# Editing a minibinder against an SRPBCC domain-containing protein

The target was an SRPBCC domain-containing protein from a Rhodospirillaceae bacterium.

Target sequence: MSNAPEITEAADSTRTLQVSRDFAVPVERLFAAWTDASQTCQWMGPKNVSCRIDRWDFQEGGDYVIVMLSAENKEHAAHGVFGTIDPPNRLTMSWIWQHEGEMQGVETFLDLKFTATTEGASELQLTHTMLPDGEMADAHSDGWQGALECLDAYLAE

Starting binder sequence: RPPLELLGWMFVLYGEDVYDQFTDEEFEAEVERSRREDPRMADVYYRGLERHRRYMRRRRRRRR

A model of the two together, with the target as the first chain:
């Protein structure tokens, strides 16, 4: 169950997006879905948009590349560097959209906090910072909420 | 034009003028379809419709 997303303005005029969601799986399973490339690729792409992992150097300072391939064979890549990796509690990473419209090359940051809640359940708190303005923050809110619905479906399989 | 299934990412990936390629009716049809065929995504499509409506209202004011 998701809480309403929250967008706040930072001192440098960038925006911070926060989305929280409960999942009916143990926290270790939720963490693995974000950190095991073969799992991440199963849910990160929306319906009719395939996902391919081109790079996944899973260590602090390692780089990654996630590619979404639309029905028109247009590639939309996100890339960055892993920061903190603290299983099963926290993952941070930079997030840069490549070769895309207004977000091309803009460095943003994800901070993912995973908490065990009740027996067999967990919560994700997703914080996305350095978003350039309110419209982009709102768009990323829609994007992440959709991705988290796909994640919930994936974990229920 | 980009597939509607990108929804939340559509603006991020293509920029704001991508919304000129779609109508409110196209988003409404997708909301209706998703309620039947993909109900957990229906709210996401509805948020896309609301975003498109907001963009089109702002664009009309700016073109004045």

All structures and binding outcomes here came from computational prediction, not from measurement.

## Round 1: D17E

The first change lengthened D17, in the binder's second helix, which had no stable contact with the target. D17E was predicted to boost binding and became the parent sequence.

E17 did not engage the target either. Elsewhere, binder W9 gained a hydrogen bond to the backbone of target G143 and binder R47 gained one to target Q145, while binder R40 left target A153. Glutamate generally suits a helix better than aspartate, so the benefit may have come through the binder's own fold.

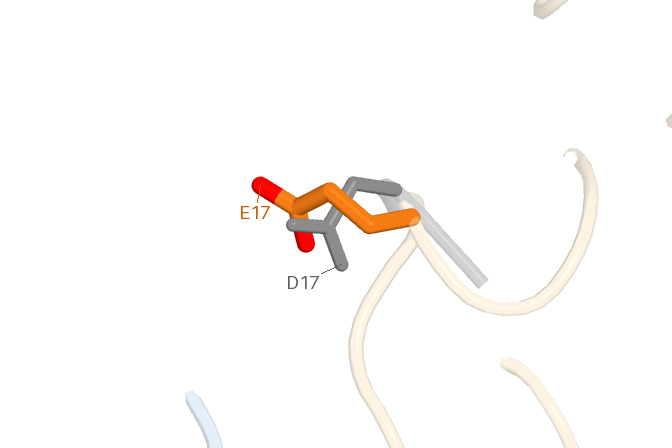
D17E, with no target residue near enough to draw; close-ups show the old side chain in gray, the new one in orange and target residues in blue. Only one of the repeated predictions is pictured each time, with dashes for its possible hydrogen bonds; only those that persist from model to model count as bonds in the text.

## Round 2: R35E

R35, in the binder's third helix, also lacked a lasting target contact. With its charge reversed, computed binding went down, and the parent sequence was kept.

E35 found no partner on the target, and the hydrogen bond from binder R47 to target Q145 disappeared. The contacts did not explain how a change at position 35 could cause this.

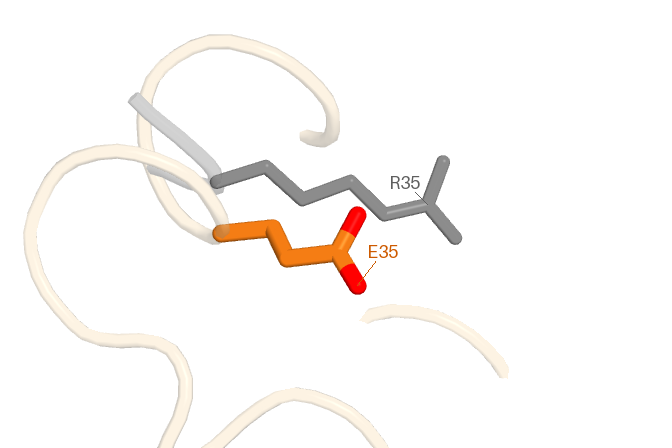
R35E, with no target residue within drawing range.

## Round 3: P3Y

P3, in the binder's N-terminal loop, rested against target N48. The tyrosine variant scored below the parent sequence and was dropped.

Y3 made no consistent contact. Binder R51 also lost a salt bridge to target E135, and binder E16 came near that same acidic residue. Proline restricts the backbone, so replacing it may have loosened the loop.

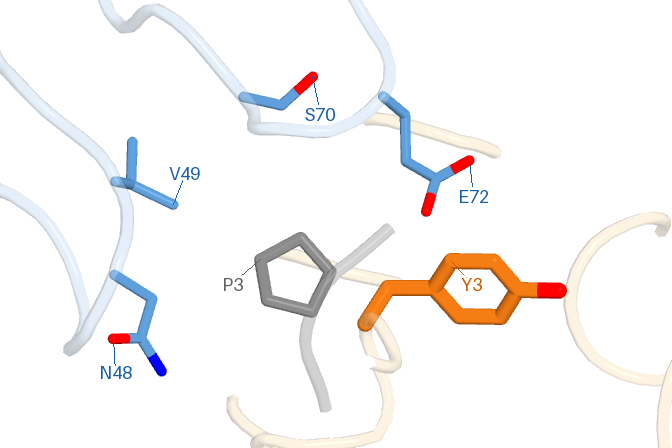
P3Y beside target N48, V49, S70 and E72.

## Round 4: V12T

V12, in the binder's first helix, packed against target W97, M103, A139 and H140, and its backbone hydrogen-bonded to H99. Swapping it for threonine was predicted to be deleterious, so valine stayed.

T12 kept W97, H140 and the backbone bond but lost M103 and A139. Threonine has nearly the shape of valine, with a hydroxyl in place of one methyl group, so this largely nonpolar pocket probably accommodated the polar group poorly.

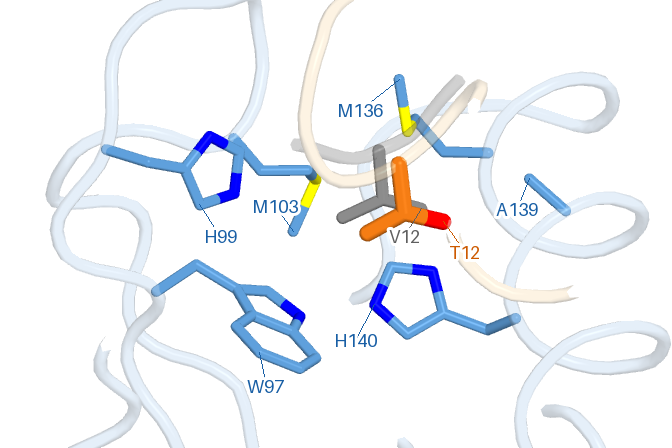
V12T among target W97, H99, M103, M136, A139 and H140.

## Round 5: V12L

The same valine, seated between target W97, M103, A139 and H140, was next replaced by leucine. Computed binding fell sharply, and the change was discarded.

The model could no longer place the binder with confidence, leaving no contacts to interpret. Leucine is hydrophobic but larger and branched differently. Together with the threonine result, this suggested a pocket sensitive to both shape and polarity.

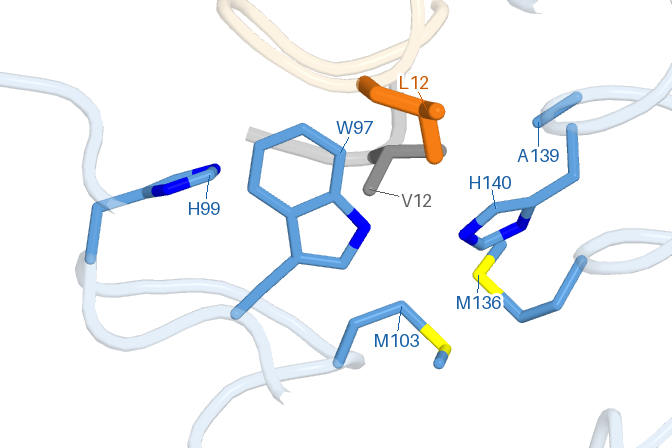
V12L with target W97, H99, M103, M136, A139 and H140.

## Round 6: Y14A

Y14, also in the binder's first helix, hydrogen-bonded to target S70 and H76 and lay against H76. Cutting it back to alanine was predicted to diminish binding greatly, and the tyrosine was retained.

No reliable bound arrangement emerged. Alanine removes both the ring and the hydroxyl, so Y14 was probably an anchor, although this round could not separate its packing from its hydrogen bonding.

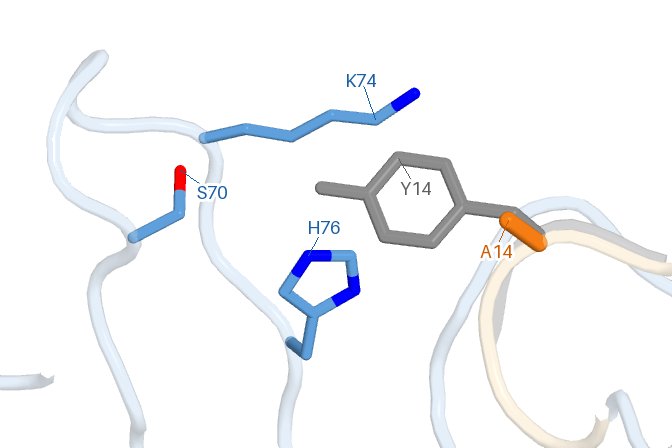
Y14A near target S70, K74 and H76.

## Round 7: G48K

G48, in the binder's fourth helix, only grazed target D142. G48K scored far below the parent sequence and went no further.

The binder's position was again uncertain. A lysine next to an aspartate might offer a salt bridge, but glycine often sits where there is no room for a side chain. Crowding was a plausible, unconfirmed cause.

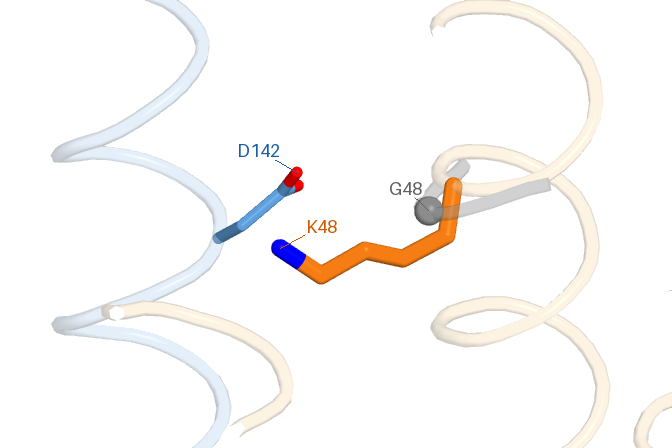
G48K next to target D142.

## Round 8: L6F

L6, in the binder's N-terminal loop, leaned on target V49. Phenylalanine here was predicted to diminish binding, so leucine remained.

F6 actually reached more of the target, touching P46, V49, M68 and H76. However, the W9 hydrogen bond to target G143 gave way to a backbone bond from binder G8, and the R51 salt bridge to target E135 was lost. The ring may have gained its local packing by nudging the rest of the binder out of place.

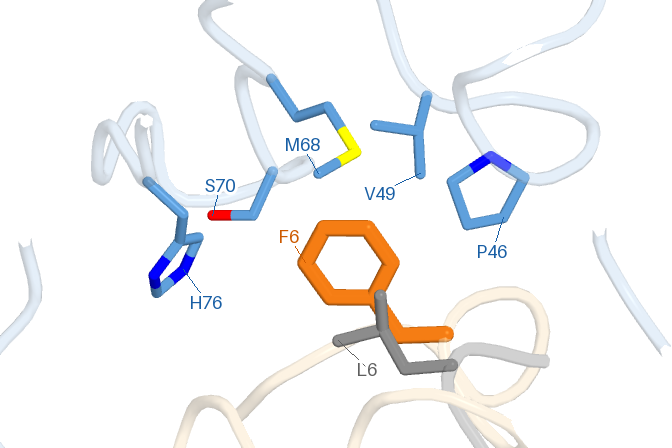
L6F amid target P46, V49, M68, S70 and H76.

## Round 9: E5Q

E5, in the same binder loop, formed a hydrogen bond with target N48. Computed binding went down when it became glutamine, and the parent sequence stood.

Q5 merely brushed target P46, K47 and N48, and binder R51 lost its pairing with target E135. In this arrangement, the carboxylate was probably a better hydrogen-bond acceptor for N48 than the neutral amide.

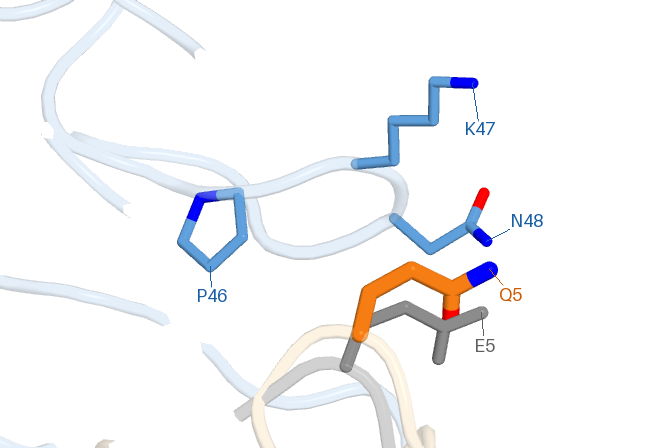
E5Q alongside target P46, K47 and N48.

## Round 10: R47M

R47, in the binder's fourth helix, made a salt bridge with target D142 and a hydrogen bond with Q145. The methionine variant scored below the parent sequence and was set aside.

M47 packed against Q145 but replaced neither polar interaction. Nearby, binder R51 lost its bonds to target E135 and the D138 backbone. This acidic target helix appeared to need a positive charge as well as a long side chain.

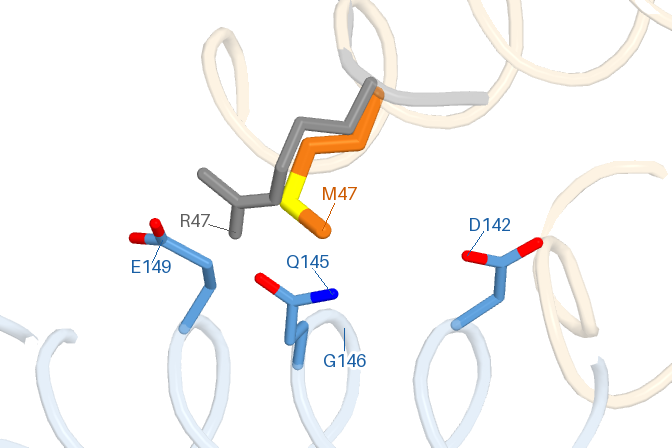
R47M with target D142, Q145, G146 and E149, the old binder overlaid on the new pose.

## Round 11: P3E and V12L

This round combined changes at binder P3, which touched target N48, and binder V12, which filled the pocket at target W97, M103, A139 and H140. The pair was predicted to be strongly deleterious, and neither change was kept.

E3 had no persistent contact. L12 held on to A139, H140 and the H99 backbone bond but lost W97 and M103, while binder Y14 lost its hydrogen bond to target H76. V12L had already caused a large predicted drop alone, so it could account for this one. The effect of P3E was not isolated.

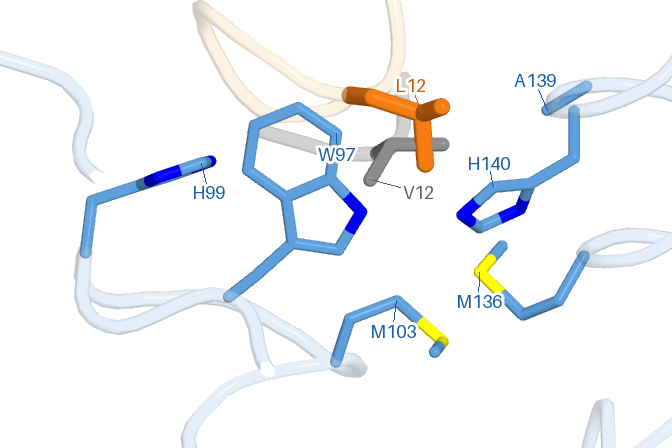
V12L from the paired change, with target W97, H99, M103, M136, A139 and H140.

## Round 12: M10L and D24E

Neither M10, in the binder's first helix, nor D24, in its third, was in regular contact with the target. With both changed, computed binding went up, and this variant became the parent sequence, retaining D17E.

L10 and E24 likewise stayed off the target, so the contacts offered no explanation. Both residues favor helices and may have steadied the binder, but neither could be credited individually.

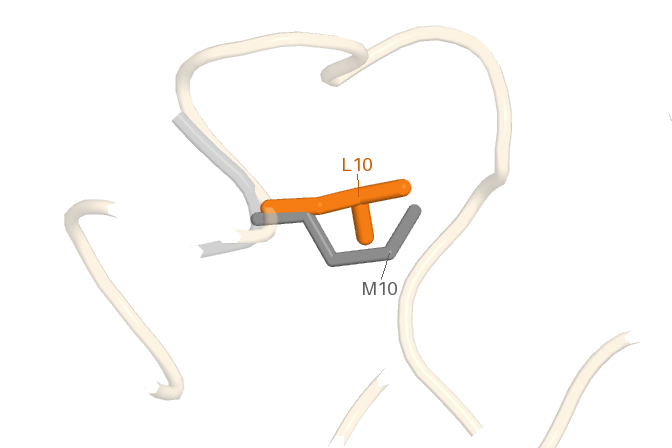
M10L, with no target residue close enough to show.

## Round 13: D38A

D38 lay in the loop before the binder's fourth helix, without a settled target contact. D38A scored far above the parent sequence and took its place.

A38 only skimmed target E149, but the binder shifted on the target. Binder W9 and L13 now packed against target L69, and binder E5 moved near E149. Several polar links were lost: binder Y14 to target H76, R40 to D152, and R51 to the D138 backbone. Removing a negative charge near the acidic target helix may have allowed a better overall fit.

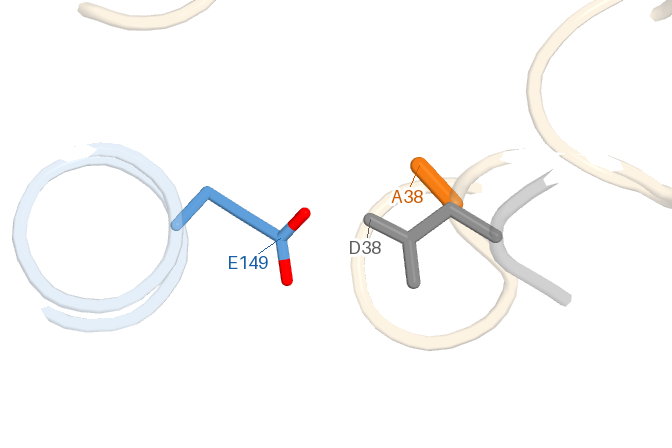
D38A near target E149, the old binder overlaid on the new pose.

## Round 14: P3R

In the shifted arrangement, binder P3 sat against target V49. Arginine at this position was predicted to diminish binding severely, so proline stayed.

R3 touched N48 instead, and binder W9 and L13 both came away from target L69. New salt bridges from binder R40 to target E149 and D152 did not compensate. As with the aromatic and acidic replacements, the loss of proline's rigidity was a possible cause.

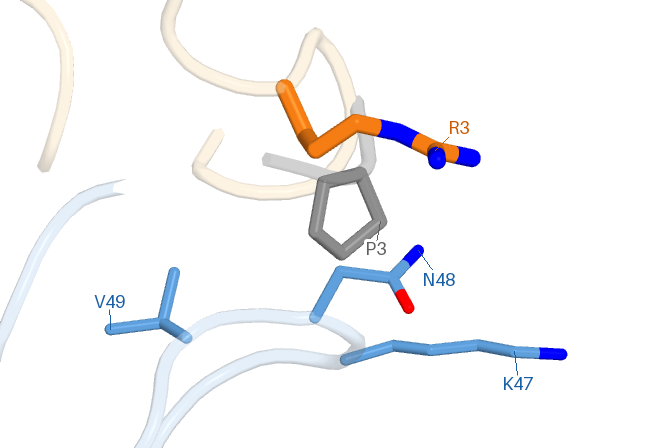
P3R beside target K47, N48 and V49.

## Round 15: E5Q

E5Q was tried again, with binder E5 now close to the like-charged target E149. This time the change was predicted to be neutral, and it was not adopted.

Q5 packed against target G146 and hydrogen-bonded to its backbone, while binder Y14 lost a hydrogen bond to the L69 backbone. These effects may have cancelled out. The contrast with round 9 probably reflected the new surroundings, where E5 no longer had an N48 bond to lose.

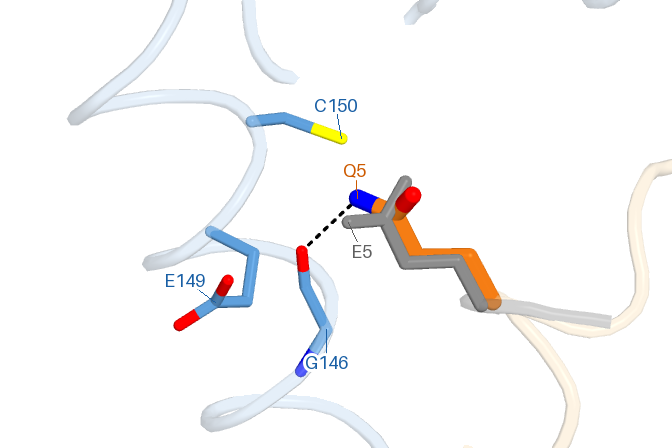
E5Q with target G146, E149 and C150.

## Round 16: R47H

Binder R47 still formed its salt bridge with target D142. Computed binding declined with histidine in its place, and the arginine was kept.

H47 made only a hydrogen bond to D142, and binder R51 lost its salt bridge to target D138. Histidine is shorter and mostly uncharged at neutral pH, so this result, like R47M, pointed to the value of a positive charge here.

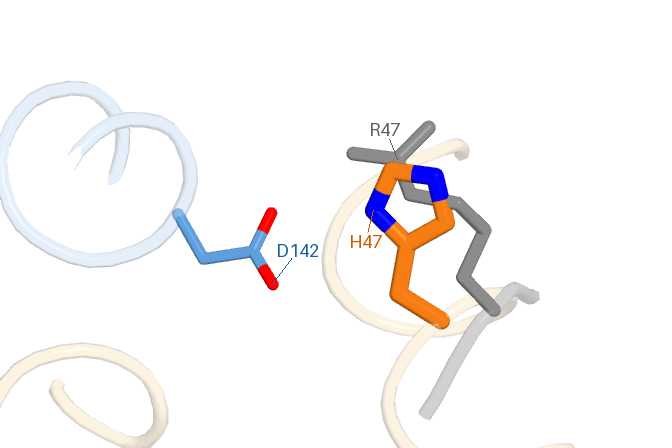
R47H facing target D142.

## The best design and what the target favors

The best design carried M10L, D17E, D24E and D38A. It scored far above the starting binder and had a confidently predicted interface.

Final binder sequence: RPPLELLGWLFVLYGEEVYDQFTEEEFEAEVERSRREAPRMADVYYRGLERHRRYMRRRRRRRR

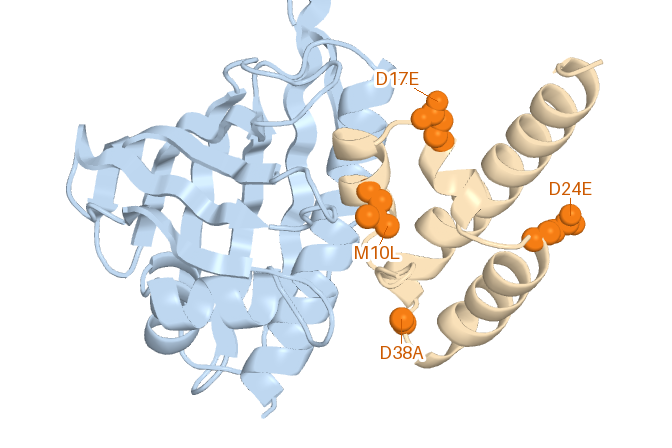
The final complex, with the target in pale blue, the binder in pale orange and side chains that differ from the start as orange spheres.

The predictions favored a closely fitted hydrophobic first helix. Binder position 12 preferred valine, small and nonpolar, against target W97, M103, A139 and H140. Position 14 preferred tyrosine to alanine, packing against target A71 and H76 and bonding to the L69 backbone. Binder W9, F11 and L13 completed this surface, together covering target residues including L69, W97, M136 and W144, though they were never varied. In the N-terminal loop, P3 and L6 were the preferred partners for target V49.

Along the target's acidic helix, the models favored arginine at binder position 47, facing D142, with the untested R51 pairing with D138 and D142. They also preferred alanine to aspartate at position 38, near target E149. All the retained changes were at positions that had lacked a stable target contact, so such sites were worth exploring. The changes to avoid, by these predictions, were added bulk at binder positions 6, 12 and 48, polarity at 12, charge reversal at 35, and loss of P3, the Y14 side chain or the R47 charge.